# Fitting a nanobody to a Paenibacillus mRNA interferase

A phenylalanine projects from a strand of the target, an mRNA interferase from Paenibacillus, and three side chains of the starting nanobody gather around its ring. Every structure and binding outcome described here is computed rather than measured.

Target sequence: MAVAMEQLMNKEVKRLDMWNANLGPKRGSVQSGQRPIVVLGNDIGNKYSPVVIVAPVTSKVKKPLPTHVKVSSEEVGLYDDSIILLEQIMTIPKDQLDFKITELPKKFNDAIVKAIGISLSM

Starting nanobody: EVQLVESGGGLVQPGRSLTLSCAASGFTFEDTYSGWYRQAPGKQRELVAAINRGRINYADSVKGRFTISRDNAKNSIYLQMNSLRPEDTALYYCARILLREDMIDVVWGQGTQVTVSS

This is the structural model for those sequences.
Amino acid sequence: MAVAMEQLMNKEVKRLDMWNANLGPKRGSVQSGQRPIVVLGNDIGNKYSPVVIVAPVTSKVKKPLPTHVKVSSEEVGLYDDSIILLEQIMTIPKDQLDFKITELPKKFNDAIVKAIGISLSM
Amino acid sequence: EVQLVESGGGLVQPGRSLTLSCAASGFTFEDTYSGWYRQAPGKQRELVAAINRGRINYADSVKGRFTISRDNAKNSIYLQMNSLRPEDTALYYCARILLREDMIDVVWGQGTQVTVSS
């Protein structure tokens, strides 16, 4: 228990990081399995909390929604063009983070904030 | 079918340099997301450097000291590690990352040990 908690506290997780994460088993249309996520939470929480607030990333073709943020493969270093699903914001334990893929360019922050606002009626 | 073979690790003194190499078979590095990760005892595997097409990304702890490069003719990527510190001691892995439709497929090499010690 104590060693696992220290390992979780030693993870260097930052807002706008993209990590491979295990989102667990399939539960309807909720994004599941091993997939990229984008870290949305503030860096104080990312440093001190055993959980992180994230949104999943998919390259599947989906009906466009205003809660989607498109990212080109070239912009983020992924193989396929992808979308960030801000309608599926979730909290996951840090131990479900596997490895850091990349850092999302900071220019995406405004689009992400807008999509979060739409998703949550802000 | 897809294989990654790392080489170039070893024992070195602080302040010295090493070059790691990773040769690929079964795919070409030119159009892939590929890079170097490392894992120290008791820590999680962490990104060191990655290259995708023309974009390069470095961990903050290695910026200015490490350089990733790609040689398409040899189908290889390299990590030039300068000004090595004891904190750089780790097993260094070459990786290729493929993200497709709810799947992430990572190919890891076997790793090459880098030990920085007096």

Numbering runs sequentially along each chain, not by an antibody scheme. The phenylalanine is target Phe99, and its binder partners are Tyr37, Ile97 and Val106. Substitutions are always in the binder, and each mutant is built on, and compared with, the incumbent, the best design so far.

## The CDRs around the target's Gly77–Asp80 loop

Here Tyr33Thr/Ile97Leu/Arg100Tyr is examined, and predicted binding is diminished. In the incumbent, CDR1's Tyr33 rests against target Gly77, Ile101 and Thr102 and hydrogen-bonds to the Ile101 backbone. In CDR3, Ile97 touches target Phe99, while Arg100 lies on target Tyr79 and pairs with Asp80. Threonine has less reach and tyrosine cannot form a salt bridge, but the mutant cannot be placed reliably, so the cause stays open.

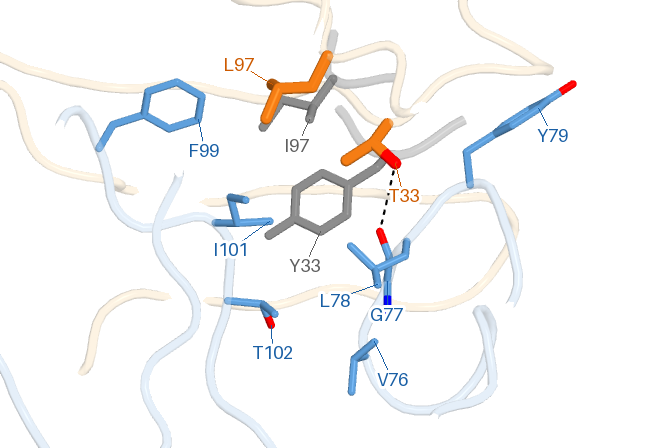
Tyr33Thr/Ile97Leu near target Gly77, Phe99 and Ile101, with old side chains gray, new ones orange and target residues blue. Throughout, dashed lines are the polar contacts of just the one model drawn; only those that persist from model to model count as bonds in the text.

Of the incumbent and the Arg55Gly/Leu99Met mutant, neither is predicted to bind better, so the incumbent stays. Glycine gives up CDR2's hydrogen bonds to the backbone of target Glu75 and Glu103, along with its contact with Pro105. Methionine, hydrophobic like leucine, keeps CDR3 against target Pro36 and Leu78.

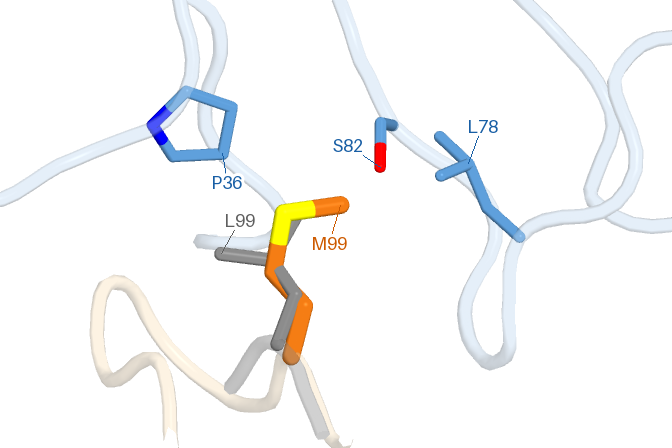
Leu99Met beside target Pro36, Leu78 and Ser82.

## The CDR3 tip and target Ser59

By the model's reckoning, Thr32Tyr/Leu98Arg/Glu101Gly is a stronger binder, and it becomes the incumbent. Binder residue 32 has no stable contact in either form, and Arg98 lies on target Tyr79 as leucine did. Gly101 loses glutamate's contact with target Lys60, but its backbone now bonds to Thr58 as well as Ser59. Glycine's flexibility may let the loop settle closer, though its effect is not isolated.

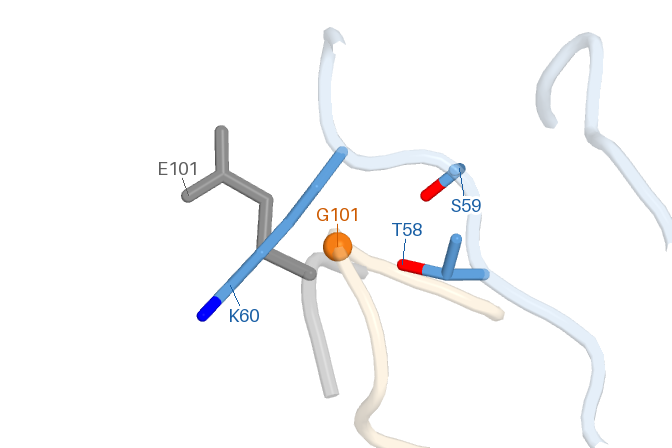
Glu101Gly beside target Thr58, Ser59 and Lys60.

Predicted binding after Leu99Lys/Arg100Ile is sharply reduced. The incumbent's Leu99 touches target Pro36, and its Arg100 both contacts and hydrogen-bonds to target Tyr79. No dependable arrangement emerges for the mutant. Burying lysine's charge on a nonpolar patch is a plausible cost, as is losing the arginine's hydrogen bond.

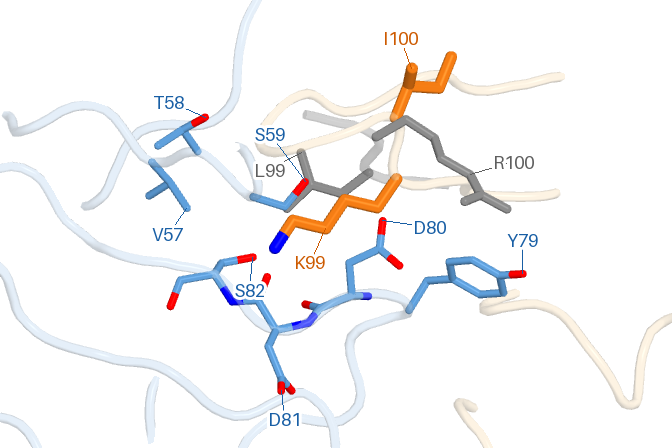
Leu99Lys/Arg100Ile overlaid on the incumbent's pose, near target Ser59, Tyr79 and Asp80.

## CDR3 against the strands at target Asn20

Asn52Phe/Arg100Leu/Ile104Tyr, compared with the incumbent, is predicted to reduce affinity greatly. The binder gives up side chains that hydrogen-bond to the target: Asn52 to the Gly77 and Leu78 backbone, and Arg100 to Tyr79. A large ring also replaces Ile104, which sits against target Asn20 and Ile101. Crowding is possible, but the mutant's placement is too uncertain to show it.

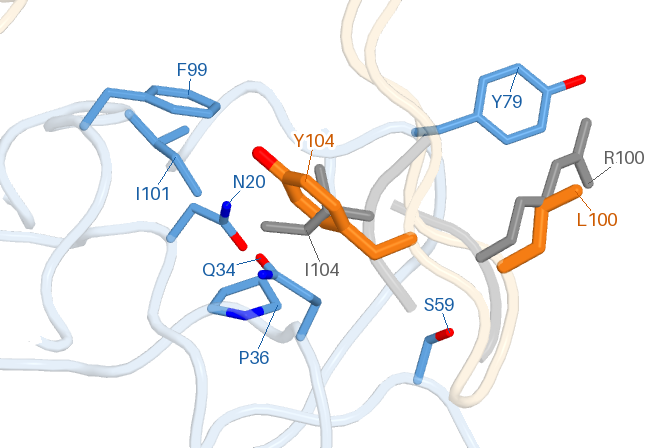
Arg100Leu/Ile104Tyr near target Asn20, Tyr79 and Ile101.

Here Ile104Val is examined alone. Predicted binding is greatly enhanced, and valine is carried forward. Although one carbon smaller, it keeps target Asn20 and Ile101 and adds Pro36 and Phe99, which suggests that it seats more deeply among them. Elsewhere, contacts shift and CDR2 loses some hydrogen bonds, yet the single substitution earns the credit. A smaller side chain can fit more fully.

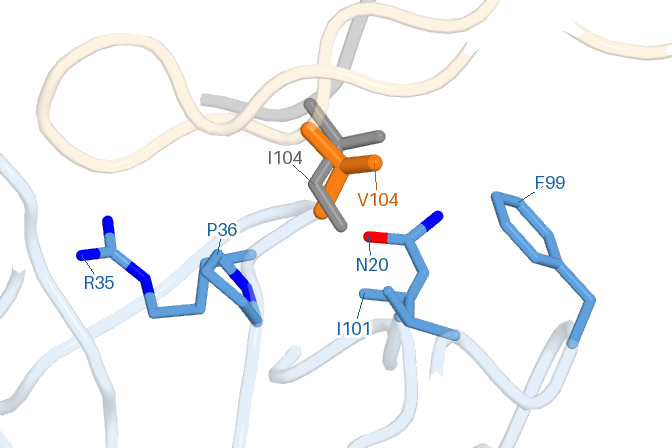
Ile104Val among target Asn20, Pro36, Phe99 and Ile101.

## The CDRs near target Val76 and Leu78

Of the incumbent and Gly54Val/Leu99Ile, the better predicted binder is the mutant, which takes over. Val54 gives CDR2 a nonpolar contact with target Val76, where glycine had no lasting partner. Binder Ile99 keeps leucine's contacts with target Met18, Pro36 and Leu78, and its backbone gains a hydrogen bond to Ser59. Either substitution could account for the gain.

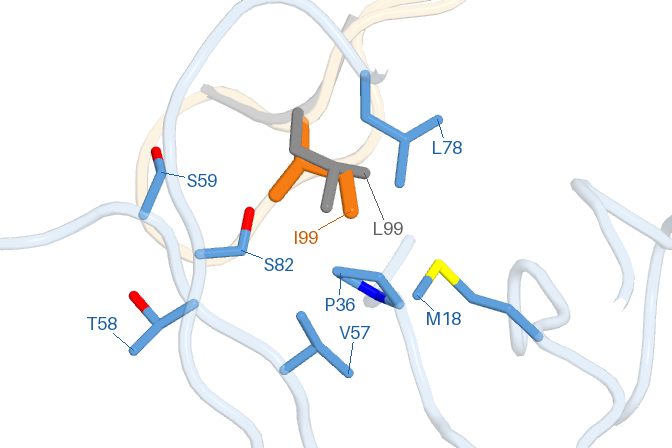
Leu99Ile among target Met18, Pro36, Ser59 and Leu78.

By the model's reckoning, Arg55Asp/Val106Tyr is a far weaker binder. The incumbent's Arg55 hydrogen-bonds to target Thr102 and the backbone of Val76 and Glu103, while its Val106 touches target Phe99. The mutant has no trustworthy pose. Since glycine was tolerated at binder position 55, losing arginine seems an insufficient explanation. Aspartate may be repelled by nearby target glutamates, or tyrosine may crowd the phenylalanine.

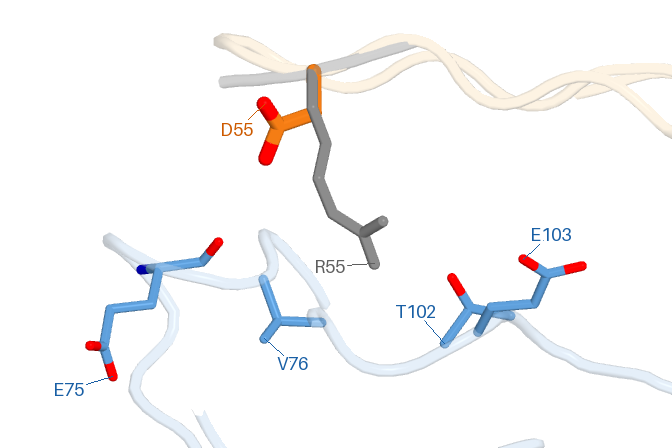
Arg55Asp overlaid on the incumbent's pose, near target Glu75, Val76, Thr102 and Glu103.

Predicted binding after Ser34Ala is essentially unchanged, and serine stays. Neither side chain at this CDR1 position keeps contact with the target, so removing the hydroxyl has no evident interface cost.

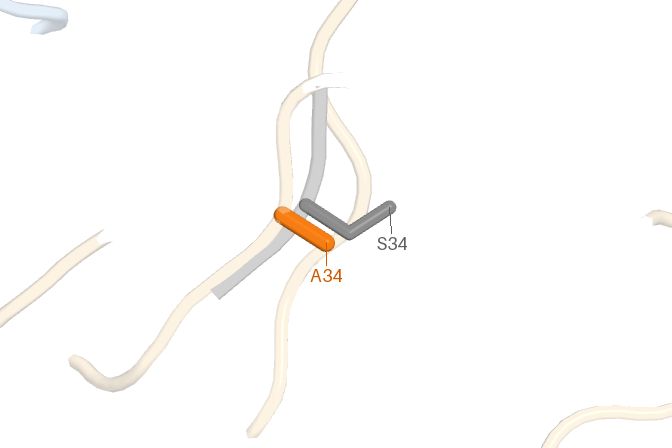
Ser34Ala, with no target residue close enough to draw.

## CDR3 between target Pro36 and Lys60

Ile99Met/Val104Tyr, compared with the incumbent, is predicted to reduce affinity. Binder Met99 leaves target Met18 and extends along Val57, Thr58 and Ser59. Tyr104 hydrogen-bonds to target Asn20 and reaches Gln34 and Arg35, but abandons Phe99 and Ile101. Binder Arg98 also loses its salt bridge to target Asp80. The new contacts apparently do not repay those lost.

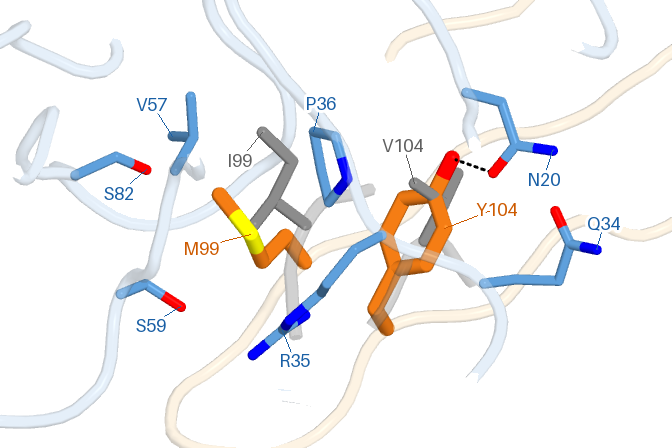
Ile99Met/Val104Tyr near target Asn20, Gln34, Pro36 and Ser59.

Here Asp102His/Val104Tyr is examined, and modelled binding is greatly diminished. Binder Asp102 forms a salt bridge with target Lys60, hydrogen-bonds to Thr58 and touches Arg35. Histidine, usually neutral, merely rests against the lysine. Tyr104 lacks valine's contacts with target Pro36 and Ile101. Every mutant carrying this tyrosine fares worse, which suggests it is too bulky, although it is never tested alone.

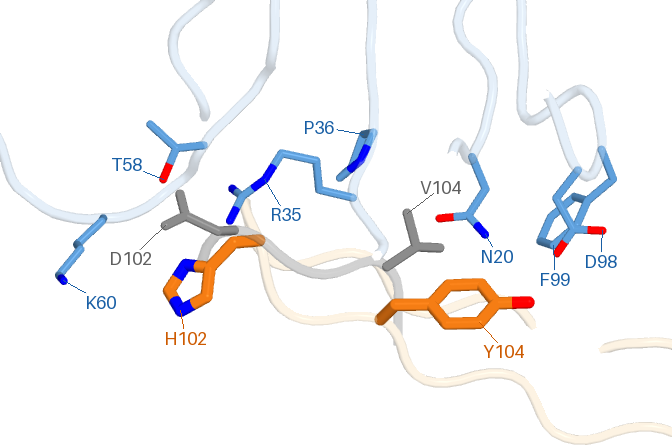
Asp102His/Val104Tyr near target Asn20, Thr58, Lys60 and Phe99.

## CDR1 and CDR2 over target Gly77 and Thr102

Between the incumbent and Asn52Ser/Asn57Leu, the predictions favor the mutant, and both substitutions are kept. Binder Ser52 stays against target Gly77 without asparagine's hydrogen bonds to the target backbone. Leu57 trades a hydrogen bond to target Thr102 for packing, which threonine's methyl group can support. Binder Tyr33 and Val54 gain contacts with target Gly77 and Glu74, respectively, so a closer fit may outweigh the lost bonds.

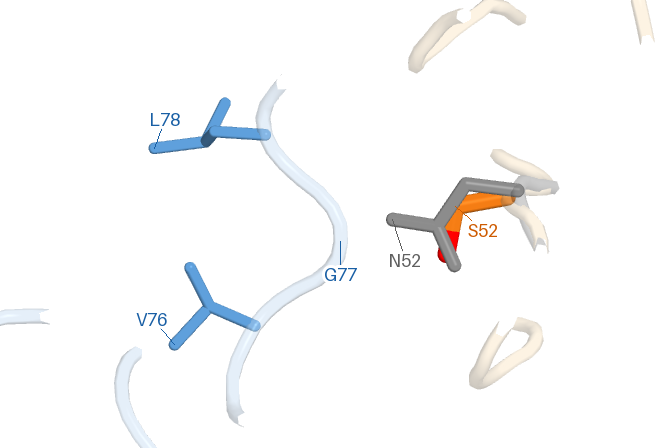
Asn52Ser beside target Val76, Gly77 and Leu78.

By the model's reckoning, Tyr33Leu/Leu57Trp binds about as well as the incumbent, which stays. Binder Leu33 lacks tyrosine's hydrogen bonds but covers target Leu78, Ile101 and Thr102. Trp57 leaves target Thr102 for Lys100 and Glu103, hydrogen-bonding to the latter, while CDR2 lets go of target Glu74 and Val76. Gains and losses seem to cancel.

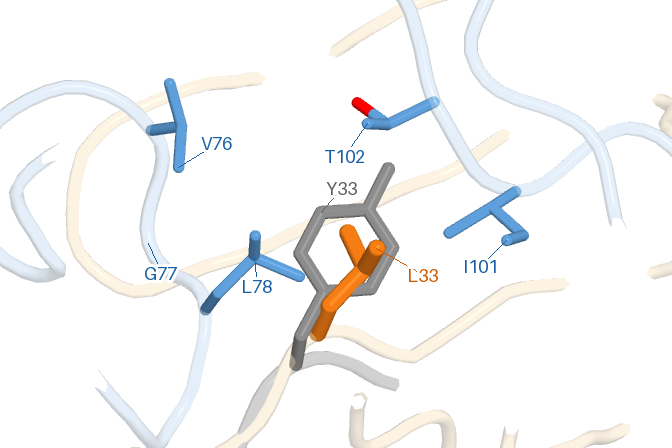
Tyr33Leu near target Leu78, Ile101 and Thr102.

## Around target Lys60 and Tyr79

Computed binding after Tyr33Met/Arg100Glu/Asp102Trp is about the same, and the mutant is set aside. Binder Met33 contacts the same residues as Leu33 did. By now Arg100 only grazes target Ser59, as does glutamate, which may explain why a charge reversal is tolerated. Trp102 gives up salt bridges to target Arg35 and Lys60 but lies against Thr58, Lys60 and Leu85, perhaps replacing charge pairing with buried surface.

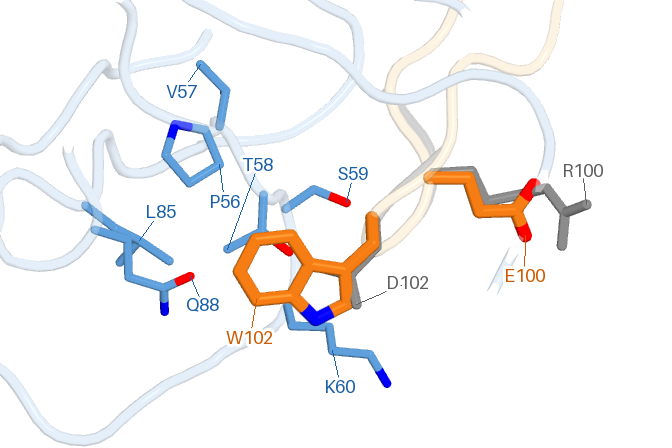
Arg100Glu/Asp102Trp near target Thr58, Ser59, Lys60 and Leu85.

Arg98Leu/Gly101Glu, compared with the incumbent, is predicted to reduce affinity. Both substitutions restore starting residues. Leu98 keeps target Tyr79 but cannot pair with Asp80, whereas Glu101 retains glycine's backbone bonds and adds contact with target Lys60. The lost salt bridge is the more visible explanation, though a benefit from glycine's flexibility cannot be excluded.

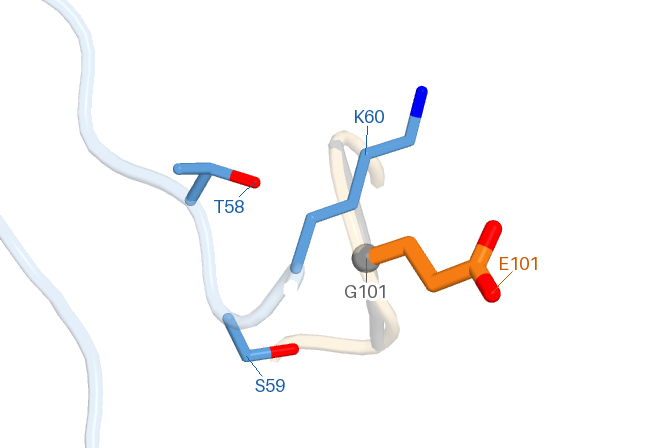
Gly101Glu beside target Thr58, Ser59 and Lys60.

Here Tyr32Trp/Arg53Asn is examined. Predicted binding is essentially unaffected, and the incumbent stays. Binder Tyr32 now lies against target Tyr79, and tryptophan supplies a similar aromatic contact. Arg53 only brushes target Ser73, so little seems lost when asparagine falls short of it.

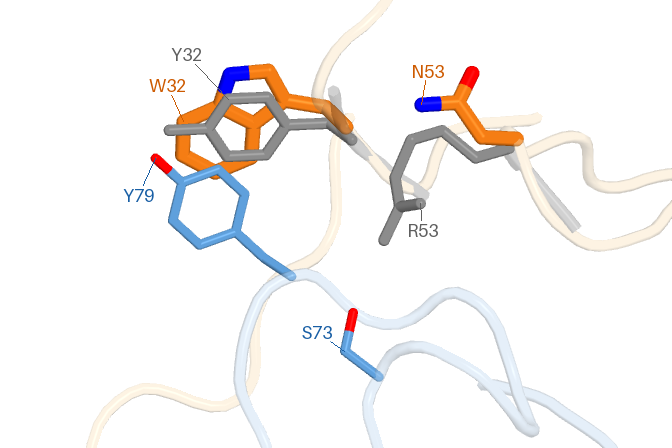
Tyr32Trp/Arg53Asn near target Ser73 and Tyr79.

## The whole interface

The best design is Thr32Tyr/Asn52Ser/Gly54Val/Asn57Leu/Leu98Arg/Leu99Ile/Glu101Gly/Ile104Val. It is predicted to bind far better than the starting nanobody, with a confidently modelled interface.

Final sequence: EVQLVESGGGLVQPGRSLTLSCAASGFTFEDYYSGWYRQAPGKQRELVAAISRVRILYADSVKGRFTISRDNAKNSIYLQMNSLRPEDTALYYCARIRIRGDMVDVVWGQGTQVTVSS

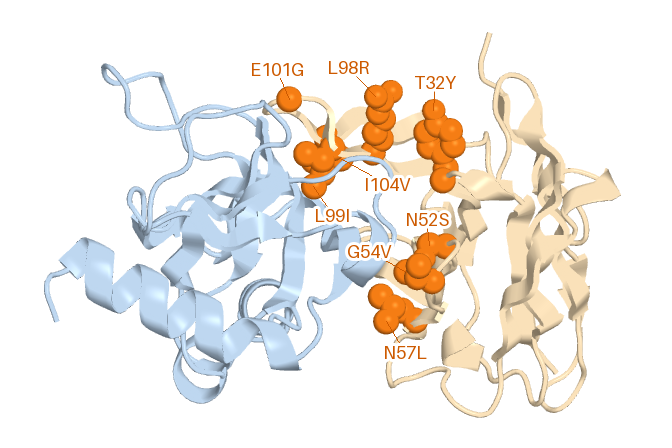
The final complex, with the target pale blue, the binder pale orange and side chains that differ from the start as orange spheres.

The predictions favor compact hydrophobic side chains where CDR3 meets the target's strands. Valine at binder position 104 has the clearest support, with isoleucine at 99 against target Met18 and Pro36. Binder Tyr37, Val106 and Trp108 join Val104 around target Phe99.

Toward the target's loops, they favor binder Arg98, which pairs with target Asp80, together with Gly101, whose backbone bonds to target Thr58 and Ser59. In CDR2 they favor a small residue at 52 and nonpolar ones at 54 and 57, each supported only in combination. Binder position 33 accepts tyrosine, leucine or methionine, and 102 accepts either aspartate's charge or tryptophan's broad face.

The predictions argue against tyrosine at binder position 104. They also cast doubt on lysine at 99, aspartate at 55, threonine at 33 and aromatic rings at 52 or 106, although each appears only alongside other substitutions.